Sequential substitutions in a nanobody against PTS Man IIA from Lactobacillus

Target, PTS Man IIA from Lactobacillus (possibly one domain of a longer protein): MVQVLICTHEEMAVGVKKTAEFIMGPQKNLHAIAAYTDEHLDYQKMIAEFLAKHSSEPVVVLTDILGGSVNTTLGKMLDQYQNLHIISGVNLPMIVQLLLSNEKTLDETIQKTIAEAKNGIQYVNQTLTKQTSSLSDDF

Starting binder, a nanobody of 115 residues: QVQLVESGGGLVQAGGSLRLSCAASGFTLIIFAVAWYRQAPGKEREWVAAIAINTGGTKYADSVKGRFTISRDNAKNTVYLQMNSLKPEDTAVYYCYVFSHGSYWGQGTQVTVSA

The predicted pose of the binder on its target:
């Protein structure tokens, strides 16, 4: 089973996990670490222990900011943990797609997850205008 | 204005089958996923199954895995829950939930499974 770990600066990870579980129901394979909080003083150690506990399973860690300190710290761990996979720029469509994935390979899972995450980011004003124009054109 | 209409509920004997529908209309934004929930009297709402609309990926609660199948017909903006080998403990009001732009719940459809 693919394990999903949200790791962000501050409480974002906790809030996003809570919202995802509101949408999806409880998920045994969804976890959150809020780096730089009192509860997660040594998040790198916590992630390393999690990776070791799930050493026979892929672990996909979702981070907040590409190139941020959480992301770069995890990147340095890639040589030590072959089950570690990292996606930056977490949003709710990313989490939902990853949890619903049934692709044949992890690479396919990750690529489709990234595509759905990007598709969930829209300038809504423009999207609604295009929707109306498309319907009119079809008539 | 998003509207969700569940249908297909009813009374059925244990071991029987029902097919629920969740028809969605009024969507102007992308639907990412649809989930089915159920709520028995005196219990909290329980997640049952979900489907990713664009990719077709599915997930099921352990209590229904192997008996229920969630599917989609994107041309009709409809999601189905095929419920086979029904048990009395499946008795509940079944709700569809759409993950899109806000939280959208249907009114629910009653499923009653008699012994």
């Amino acid at each position: 089973m693919v394990q999903v770990l949200i790791c962000t600066h501050e409480e974002m990870a906790v809030g996003v996990k809570k919202t995802a579980e509101f949408i999806m129901g409880p998920q045994k394979n969804l976890h959150a670490i809020a780096a730089y909080t009192d509860e997660h003083l040594d998040y790198q150690k916590m992630i390393a222990e999690f990776l070791a506990k799930h050493s026979s399973e892929p672990v996909v860690v979702l981070t907040d900011i590409l190139g941020g300190s959480v992301n770069t710290t995890l990147g340095k761990m890639l040589d030590q943990y072959q089950n570690l996979h990292i996606i930056s720029g977490v949003n709710l469509p990313m989490i939902v797609q990853l949890l619903l994935s049934n692709e044949k390979t992890l690479d396919e899972t990750i690529q489709k997850t990234i595509a759905e995450a990007k598709n969930g980011i829209q300038y809504v004003n423009q999207t609604l205008t295009k929707q109306t124009s498309s319907l009119s054109d079809d008539f | 204005q998003v509207q969700l209409v569940e249908s297909g509920g009813g009374l059925v004997q244990a071991g029987g089958s029902l097919r629920l529908s969740c028809a969605a209309s009024g969507f102007t934004l992308i639907i990412f996923a649809v989930a089915w929930y159920r709520q028995a009297p005196g219990k909290e709402r329980e997640w049952v199954a979900a489907i990713a609309i664009n990719t077709g990926g599915t997930k099921y609660a352990d209590s229904v895995k192997g008996r229920f199948t969630i599917s989609r017909d994107n041309a009709k903006n409809t999601v189905y829950l095929q419920m086979n080998s029904l048990k009395p403990e499946d008795t509940a009001v079944y709700y569809c939930y759409v993950f899109s732009h806000g939280s959208y719940w249907g009114q629910g459809t009653q499923v009653t499974v008699s012994a």

The target belongs to a bacterial system that couples sugar uptake to phosphorylation. Residues of both chains were numbered sequentially along the sequences shown. Structures and binding effects alike were computed with a model; nothing was measured.

The modelled site combined a greasy patch on the target's helices (Ile23, Leu92, Pro93, Val96) with two loops, Gly25 to Asn29 and Leu100 to Asn102, and a polar edge holding Gln97, Lys112 and Glu116. In the starting nanobody, Phe32 of CDR1 and Phe99 of CDR3 covered the greasy patch. The framework residues Tyr37 and Trp47 hydrogen-bonded through their side chains to target backbone between Phe22 and Gly25. In CDR2, Ala50 and Ala52 lay against Leu100, Asn54 bonded to Glu116, Thr55 to Gln97, and Lys59 to Gln27 and Asn29.

1. The first design carried Leu29Phe in CDR1 and Phe99Ala in CDR3. Its predicted affinity matched that of the best design so far, which was retained. Leu29 had scarcely reached the target, whereas Phe29 packed against Val124 and Leu128. Ala99 kept contact with Ile23 but gave up Leu92, Pro93 and Val96. The gain at one position may have offset the loss at the other, though the pair was not separated here.

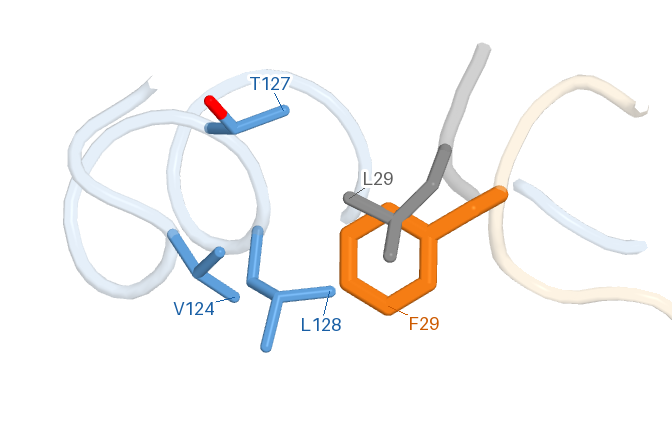
Close-up of Leu29Phe, with the old side chain in gray, the new one in orange and target residues Val124, Thr127 and Leu128 in blue. In every panel, a dashed line is a polar contact in that particular model; the text counts only contacts that most of the models share.

2. The second design combined Leu29Phe and Ile30Pro in CDR1 with Ser103Asn in CDR3. For binding to the target, the set was predicted to be neutral, and nothing was carried forward. Phe29 packed on Val124, Thr127 and Leu128. Ile30 had made only slight contact with Asn119 and Gln122, and Pro30 made none that was steady. Residue 103 stayed at the margin of Phe22 in either form. Elsewhere, Ala50 lost Leu100 while Thr58 gained a backbone-to-backbone hydrogen bond with it, a mixed balance consistent with little net change.

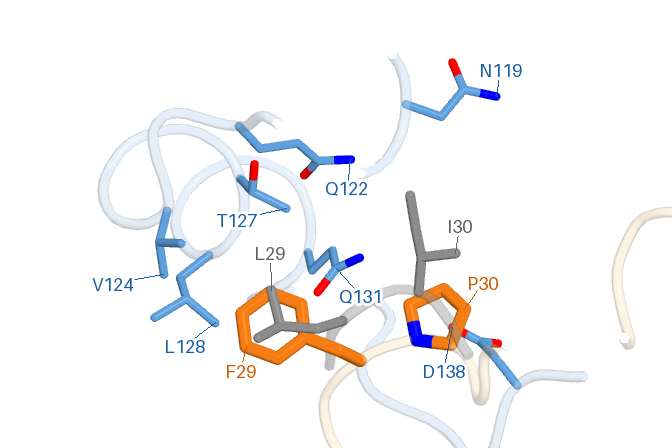
Close-up of Leu29Phe and Ile30Pro, with target residues including Asn119, Gln122, Val124 and Leu128.

3. Thr28Ser and Leu29Met in CDR1 were joined by Gly57Ile in CDR2. The effect on the binder's hold on the target was predicted to be looser, so the starting nanobody remained the best design so far. The original residues lay only at the fringe of the interface, Thr28 and Leu29 near Leu128, and Gly57 near Leu100 and Asn102. The model did not place the variant reliably, so its contacts cannot explain the result or show which substitution mattered.

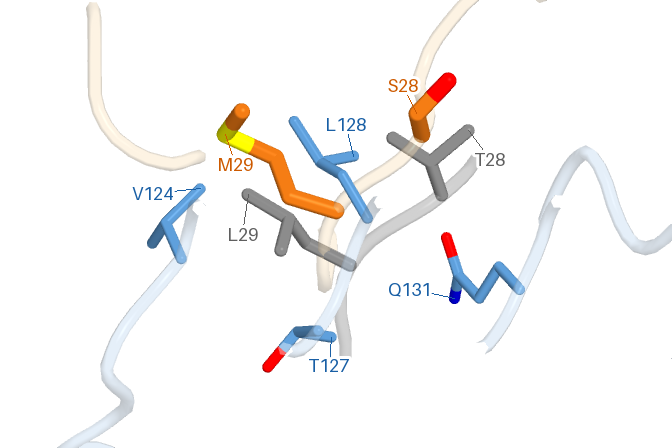
Close-up of Thr28Ser and Leu29Met, with target residues Val124, Thr127, Leu128 and Gln131.

4. This design carried Asn54Arg in CDR2 with Tyr97His and Ser103Asn in CDR3. Its affinity was predicted to be increased relative to the best design so far, and all three substitutions were carried forward. Asn54 had hydrogen-bonded to target Glu116; Arg54 formed a salt bridge with it. His97 kept the packing on Ile23, and Asn103 still only skirted Phe22. The new pairing of opposite charges is a plausible contributor, but the three substitutions were not tested apart.

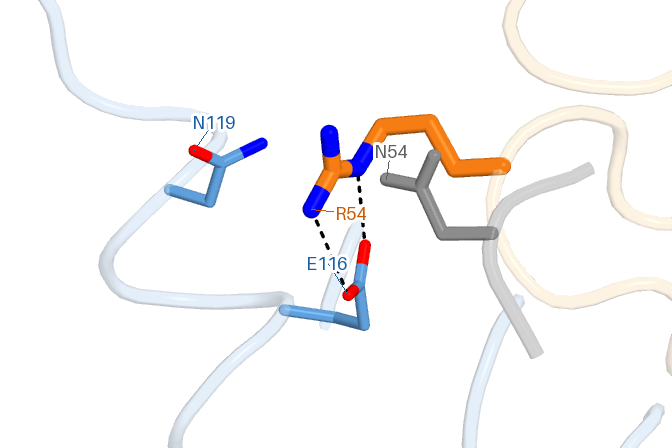
Close-up of Asn54Arg, with target residues Glu116 and Asn119.

5. Leu29Phe and Ile30Pro were then placed together on the new background. For binding to the target, the pair was predicted to be beneficial, and both were carried forward. Leu29 had packed on Leu128 alone; Phe29 reached Thr127 as well. Neither Ile30 nor Pro30 made steady contact. The larger aromatic surface at position 29 may have helped, although the share due to Pro30 remains unknown.

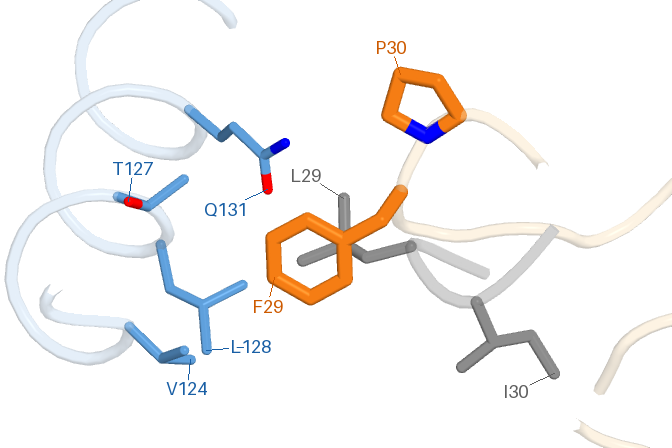
Close-up of Leu29Phe and Ile30Pro, with target residues Val124, Thr127, Leu128 and Gln131.

6. Ala35Val in CDR1 was paired with Lys59Phe in CDR2. The predicted effect on the binder's hold was much looser, and neither substitution was kept. Ala35 had no steady contact with the target, but Lys59 hydrogen-bonded to Gln27 and Asn29. Phenylalanine cannot make such side-chain bonds, which may account for part of the loss. The variant's own pose was too uncertain to say more.

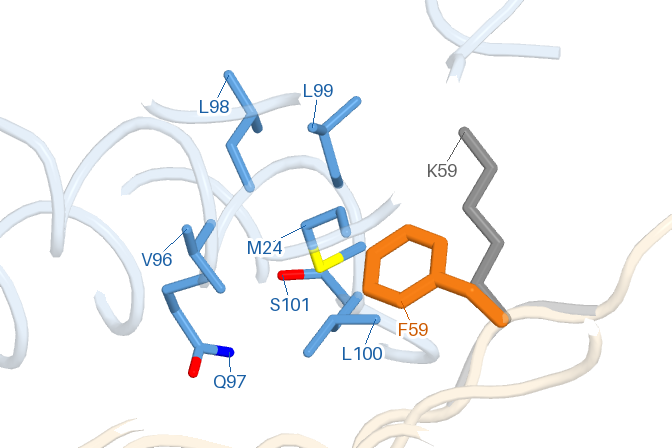
Close-up of Lys59Phe, the variant laid onto the earlier design's pose, with target residues including Met24, Val96, Leu99 and Leu100.

7. The single substitution Ala33Phe, in CDR1, followed. Affinity was predicted to be decreased relative to the best design so far, and Ala33 was retained. Ala33 had only grazed Leu100, whereas Phe33 packed on Ile23 and Met24. Meanwhile Tyr37 lost its hydrogen bond to the backbone of Ile23, and Trp47 lost its packing on Met24. The bulkier ring probably displaced these framework contacts.

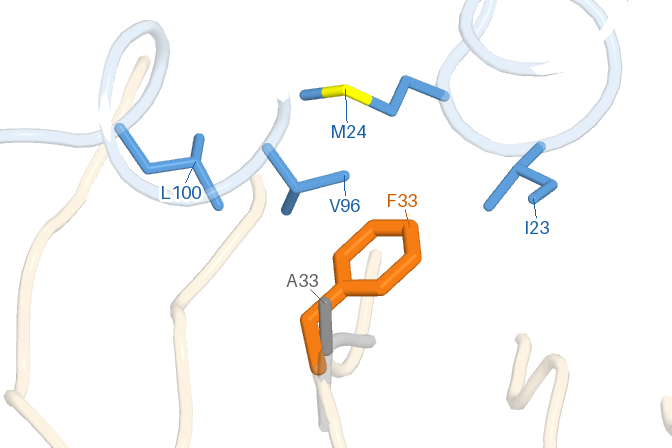
Close-up of Ala33Phe, with target residues Ile23, Met24, Val96 and Leu100.

8. Phe32Gln in CDR1 was combined with Lys59Met in CDR2. For binding to the target, the pair was predicted to be detrimental, and it was not carried forward. Gln32 still packed on Pro93 and Val96 and added a hydrogen bond to the backbone of Pro93. Met59 packed on Leu99 but lost the hydrogen bonds of Lys59 to Gln27 and Asn29. Losing those polar contacts may have weighed most, but the pair leaves this open.

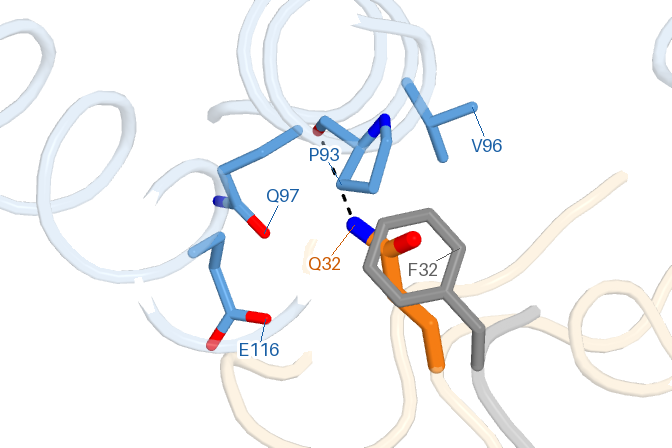
Close-up of Phe32Gln, with target residues Pro93, Val96, Gln97 and Glu116.

9. Gly57Tyr and Lys59Trp, both in CDR2, were introduced together. The binder's hold on the target was predicted to be much looser, and the best design so far was unchanged. The nanobody settled in a different modelled pose, where Tyr57 had no steady contact and Trp59 packed on Ile23 and Val96 instead of bonding to Gln27 and Asn29. Two large aromatic residues may not have fitted the original arrangement.

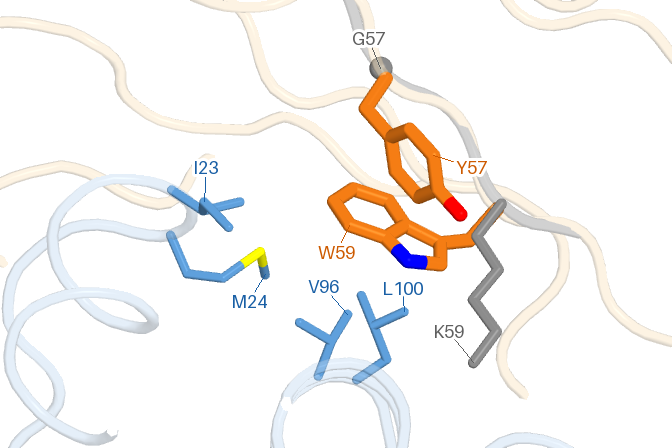
Close-up of Gly57Tyr and Lys59Trp, the old binder laid onto the new pose, with target residues Ile23, Met24, Val96 and Leu100.

10. Gly57Glu was tested alone. Its affinity was predicted to be decreased relative to the best design so far, and Gly57 was kept. Glu57 in fact gained many contacts: hydrogen bonds to Gln97, Ser101 and the backbone of Asn102, and a salt bridge with Lys112. It also lay close to Glu103, of like charge, while Ala52 lost Leu100 and Thr55 lost its packing on Gln97. The repulsion and these losses may have outweighed the gains.

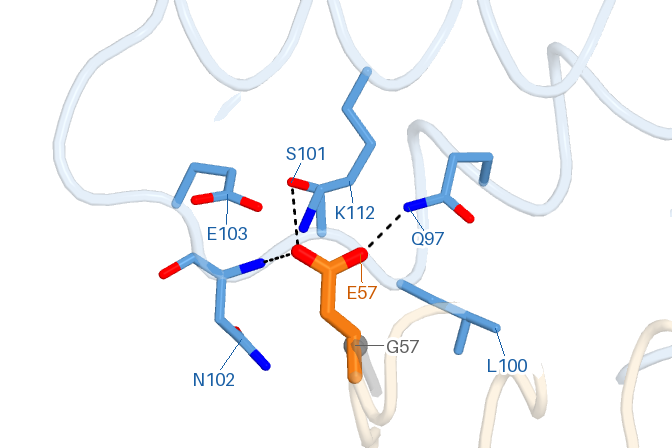
Close-up of Gly57Glu, with target residues including Gln97, Ser101, Glu103 and Lys112.

11. Arg54Lys and Thr58Ile were combined in CDR2. For binding to the target, the pair was predicted to be strongly detrimental, and it was discarded. Arg54 had held Glu116 by a salt bridge, and Thr58 had hydrogen-bonded to Asn102 through both side chain and backbone. Lysine keeps the positive charge, but isoleucine cannot replace the side-chain bond, a possible cause. The variant's pose was not dependable enough to settle the matter.

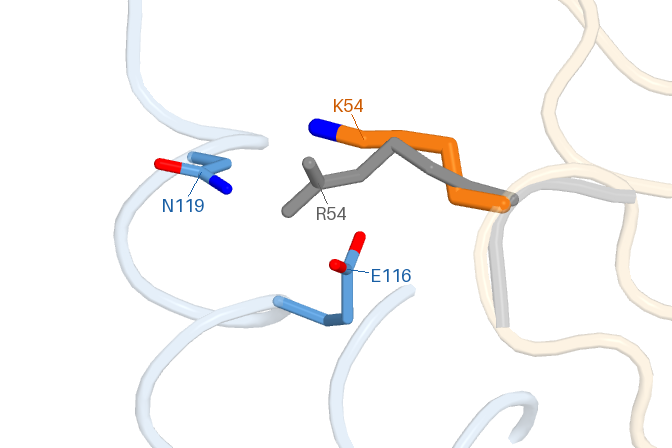
Close-up of Arg54Lys, with target residues Glu116 and Asn119.

12. Phe99Ala returned, now alone and on a background already containing Phe29. The predicted effect on the binder's hold was tighter, and Ala99 was carried forward. Phe99 had packed on Ile23; Ala99 touched both Phe22 and Ile23. Phe32 gained Ile23, Trp47 gained Pro26 and Ala50 gained Leu100, although Tyr37 lost hydrogen bonds to the backbone of Ile23 and Gly25. The smaller side chain may have let its neighbors settle closer.

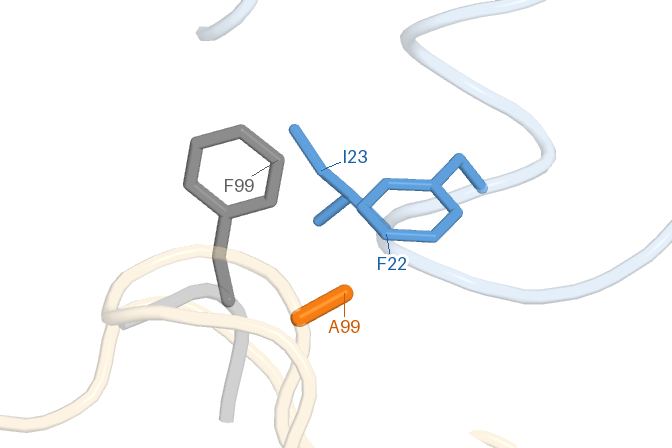
Close-up of Phe99Ala, with target residues Phe22 and Ile23.

13. Ala50Gln and Ile51Phe in CDR2 were joined by Ser100Met in CDR3. Affinity was predicted to be greatly decreased relative to the best design so far, and none was kept. Ala50 had packed on Met24 and Leu100, while Ile51 and Ser100 sat at the edge of the interface. All three replacements are larger, so crowding is possible, but the model gave no trustworthy placement from which to judge it.

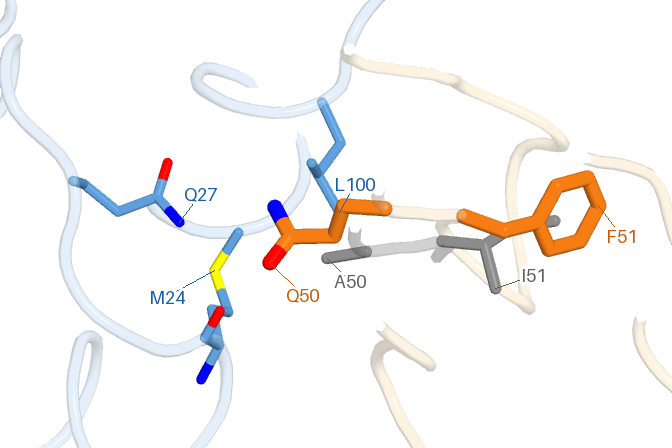
Close-up of Ala50Gln and Ile51Phe, with target residues Met24, Gln27 and Leu100.

14. Arg54Phe, Gly56Tyr and Thr58Ile together altered CDR2. For binding to the target, the set was predicted to be strongly detrimental, and it was rejected. Phe54 made no steady contact where Arg54 had paired with Glu116. Tyr56 added little near Asn102, and Ile58 lost the side-chain hydrogen bond to that residue. The loss of charged and polar partners fits the result, without identifying the costliest change.

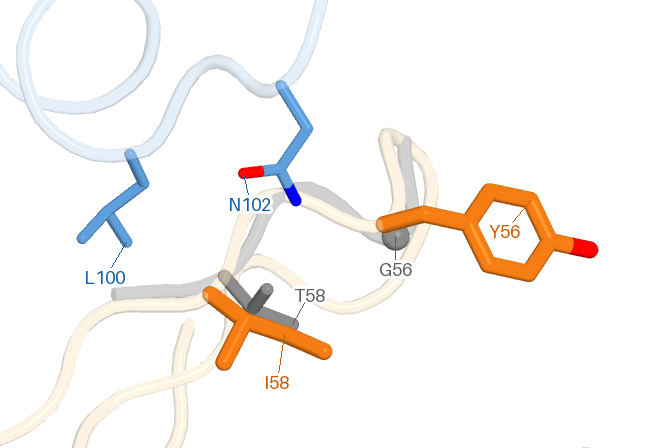
Close-up of Thr58Ile and Gly56Tyr, with target residues Leu100 and Asn102.

15. Asn103Tyr, in CDR3, was tested alone. The binder's hold on the target was predicted to be looser, and Asn103 stayed. Both residues packed on Phe22. With Tyr103, Pro30, Ile31 and Ile53 gained contact with Phe139, while Ala50 lost Leu100. These contacts do not clearly explain the decline.

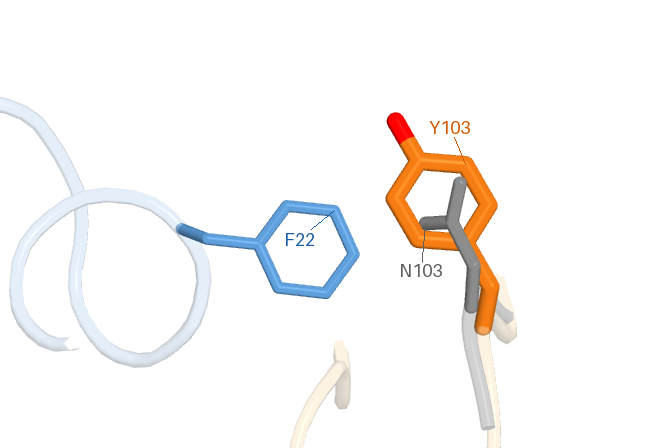
Close-up of Asn103Tyr, with target residue Phe22.

16. Thr55Tyr was the next single substitution, in CDR2. Affinity was predicted to be decreased relative to the best design so far, and Thr55 was retained. Tyr55 still packed on Gln97, Lys112 and Glu116 but lost the hydrogen bond to Gln97. Phe32 also lost Ile23, and Ala50 lost Leu100. The larger side chain may have disturbed these neighbors.

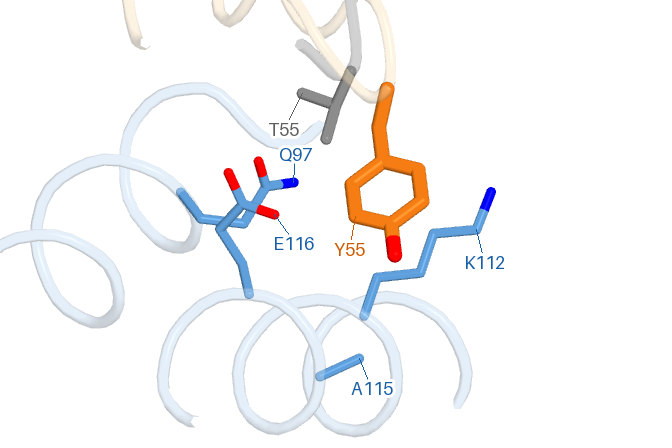
Close-up of Thr55Tyr, with target residues Gln97, Lys112, Ala115 and Glu116.

17. Val34Thr lay in CDR1, away from the target. For binding to the target, it was predicted to be beneficial, and Thr34 was carried forward. Neither residue made steady contact with the target, and no other contact changed, so the interface offers no explanation.

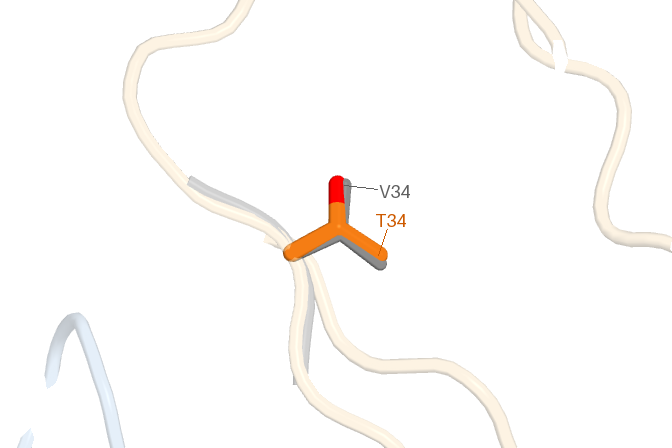
Close-up of Val34Thr, with no target residue close enough to be drawn.

18. Arg54Leu was tested alone. The binder's hold on the target was predicted to be looser, and Arg54 was kept. Leu54 made no steady contact, and the salt bridge with Glu116 disappeared. An uncharged side chain cannot replace that pairing, which probably explains the decline.

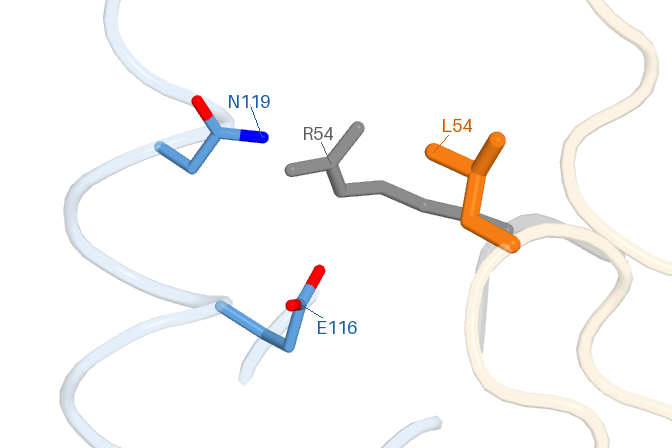
Close-up of Arg54Leu, with target residues Glu116 and Asn119.

The overall best was therefore the design of the seventeenth paragraph, which carried Leu29Phe, Ile30Pro, Val34Thr, Asn54Arg, Tyr97His, Phe99Ala and Ser103Asn. It was predicted to bind far better than the starting nanobody.

Best design: QVQLVESGGGLVQAGGSLRLSCAASGFTFPIFATAWYRQAPGKEREWVAAIAIRTGGTKYADSVKGRFTISRDNAKNTVYLQMNSLKPEDTAVYYCHVASHGNYWGQGTQVTVSA

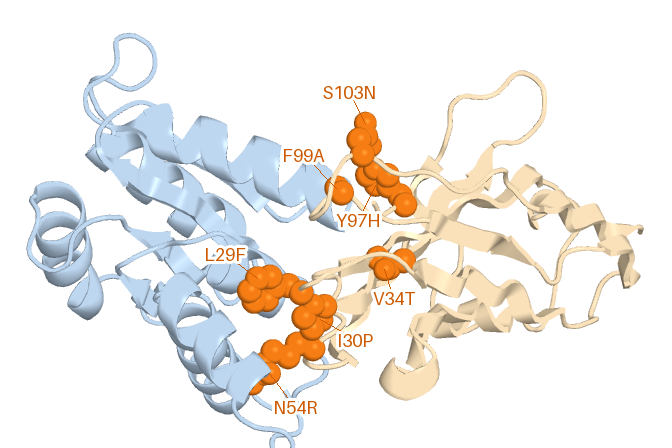
The whole complex of the best design, target in pale blue and binder in pale orange, with the side chains that differ from the start as orange spheres.

Taken together, the predictions favored a binder that meets each part of this target with matching chemistry. Against the helical patch of Ile23, Pro93 and Val96, they favored an aromatic residue at position 32, although its one replacement was tested only alongside a change at Lys59. Phenylalanine at position 29 suited Leu128, with some doubt because it never appeared alone. Opposite Glu116, arginine at position 54 was preferred; the loss of its charge was costly even as a single change.

Polar side chains suited the loops and their edge: threonine at 55 for Gln97, threonine at 58 for Asn102, and lysine at 59 for Gln27 and Asn29. Every replacement of Lys59 was predicted to weaken binding, though always in company, as were both trials of isoleucine at 58.

Small residues were favored at 33, 50, 57 and 99, where they sit beside Phe22 to Met24 or Leu100. The evidence is firmest for 33 and 99, less so for 50, which was changed only in a group. At 57, even a glutamate rich in new contacts was predicted to be worse. What the predictions advise against is bulk in these tight places, the loss of charge facing Glu116, and counting new contacts without asking which old ones they displace.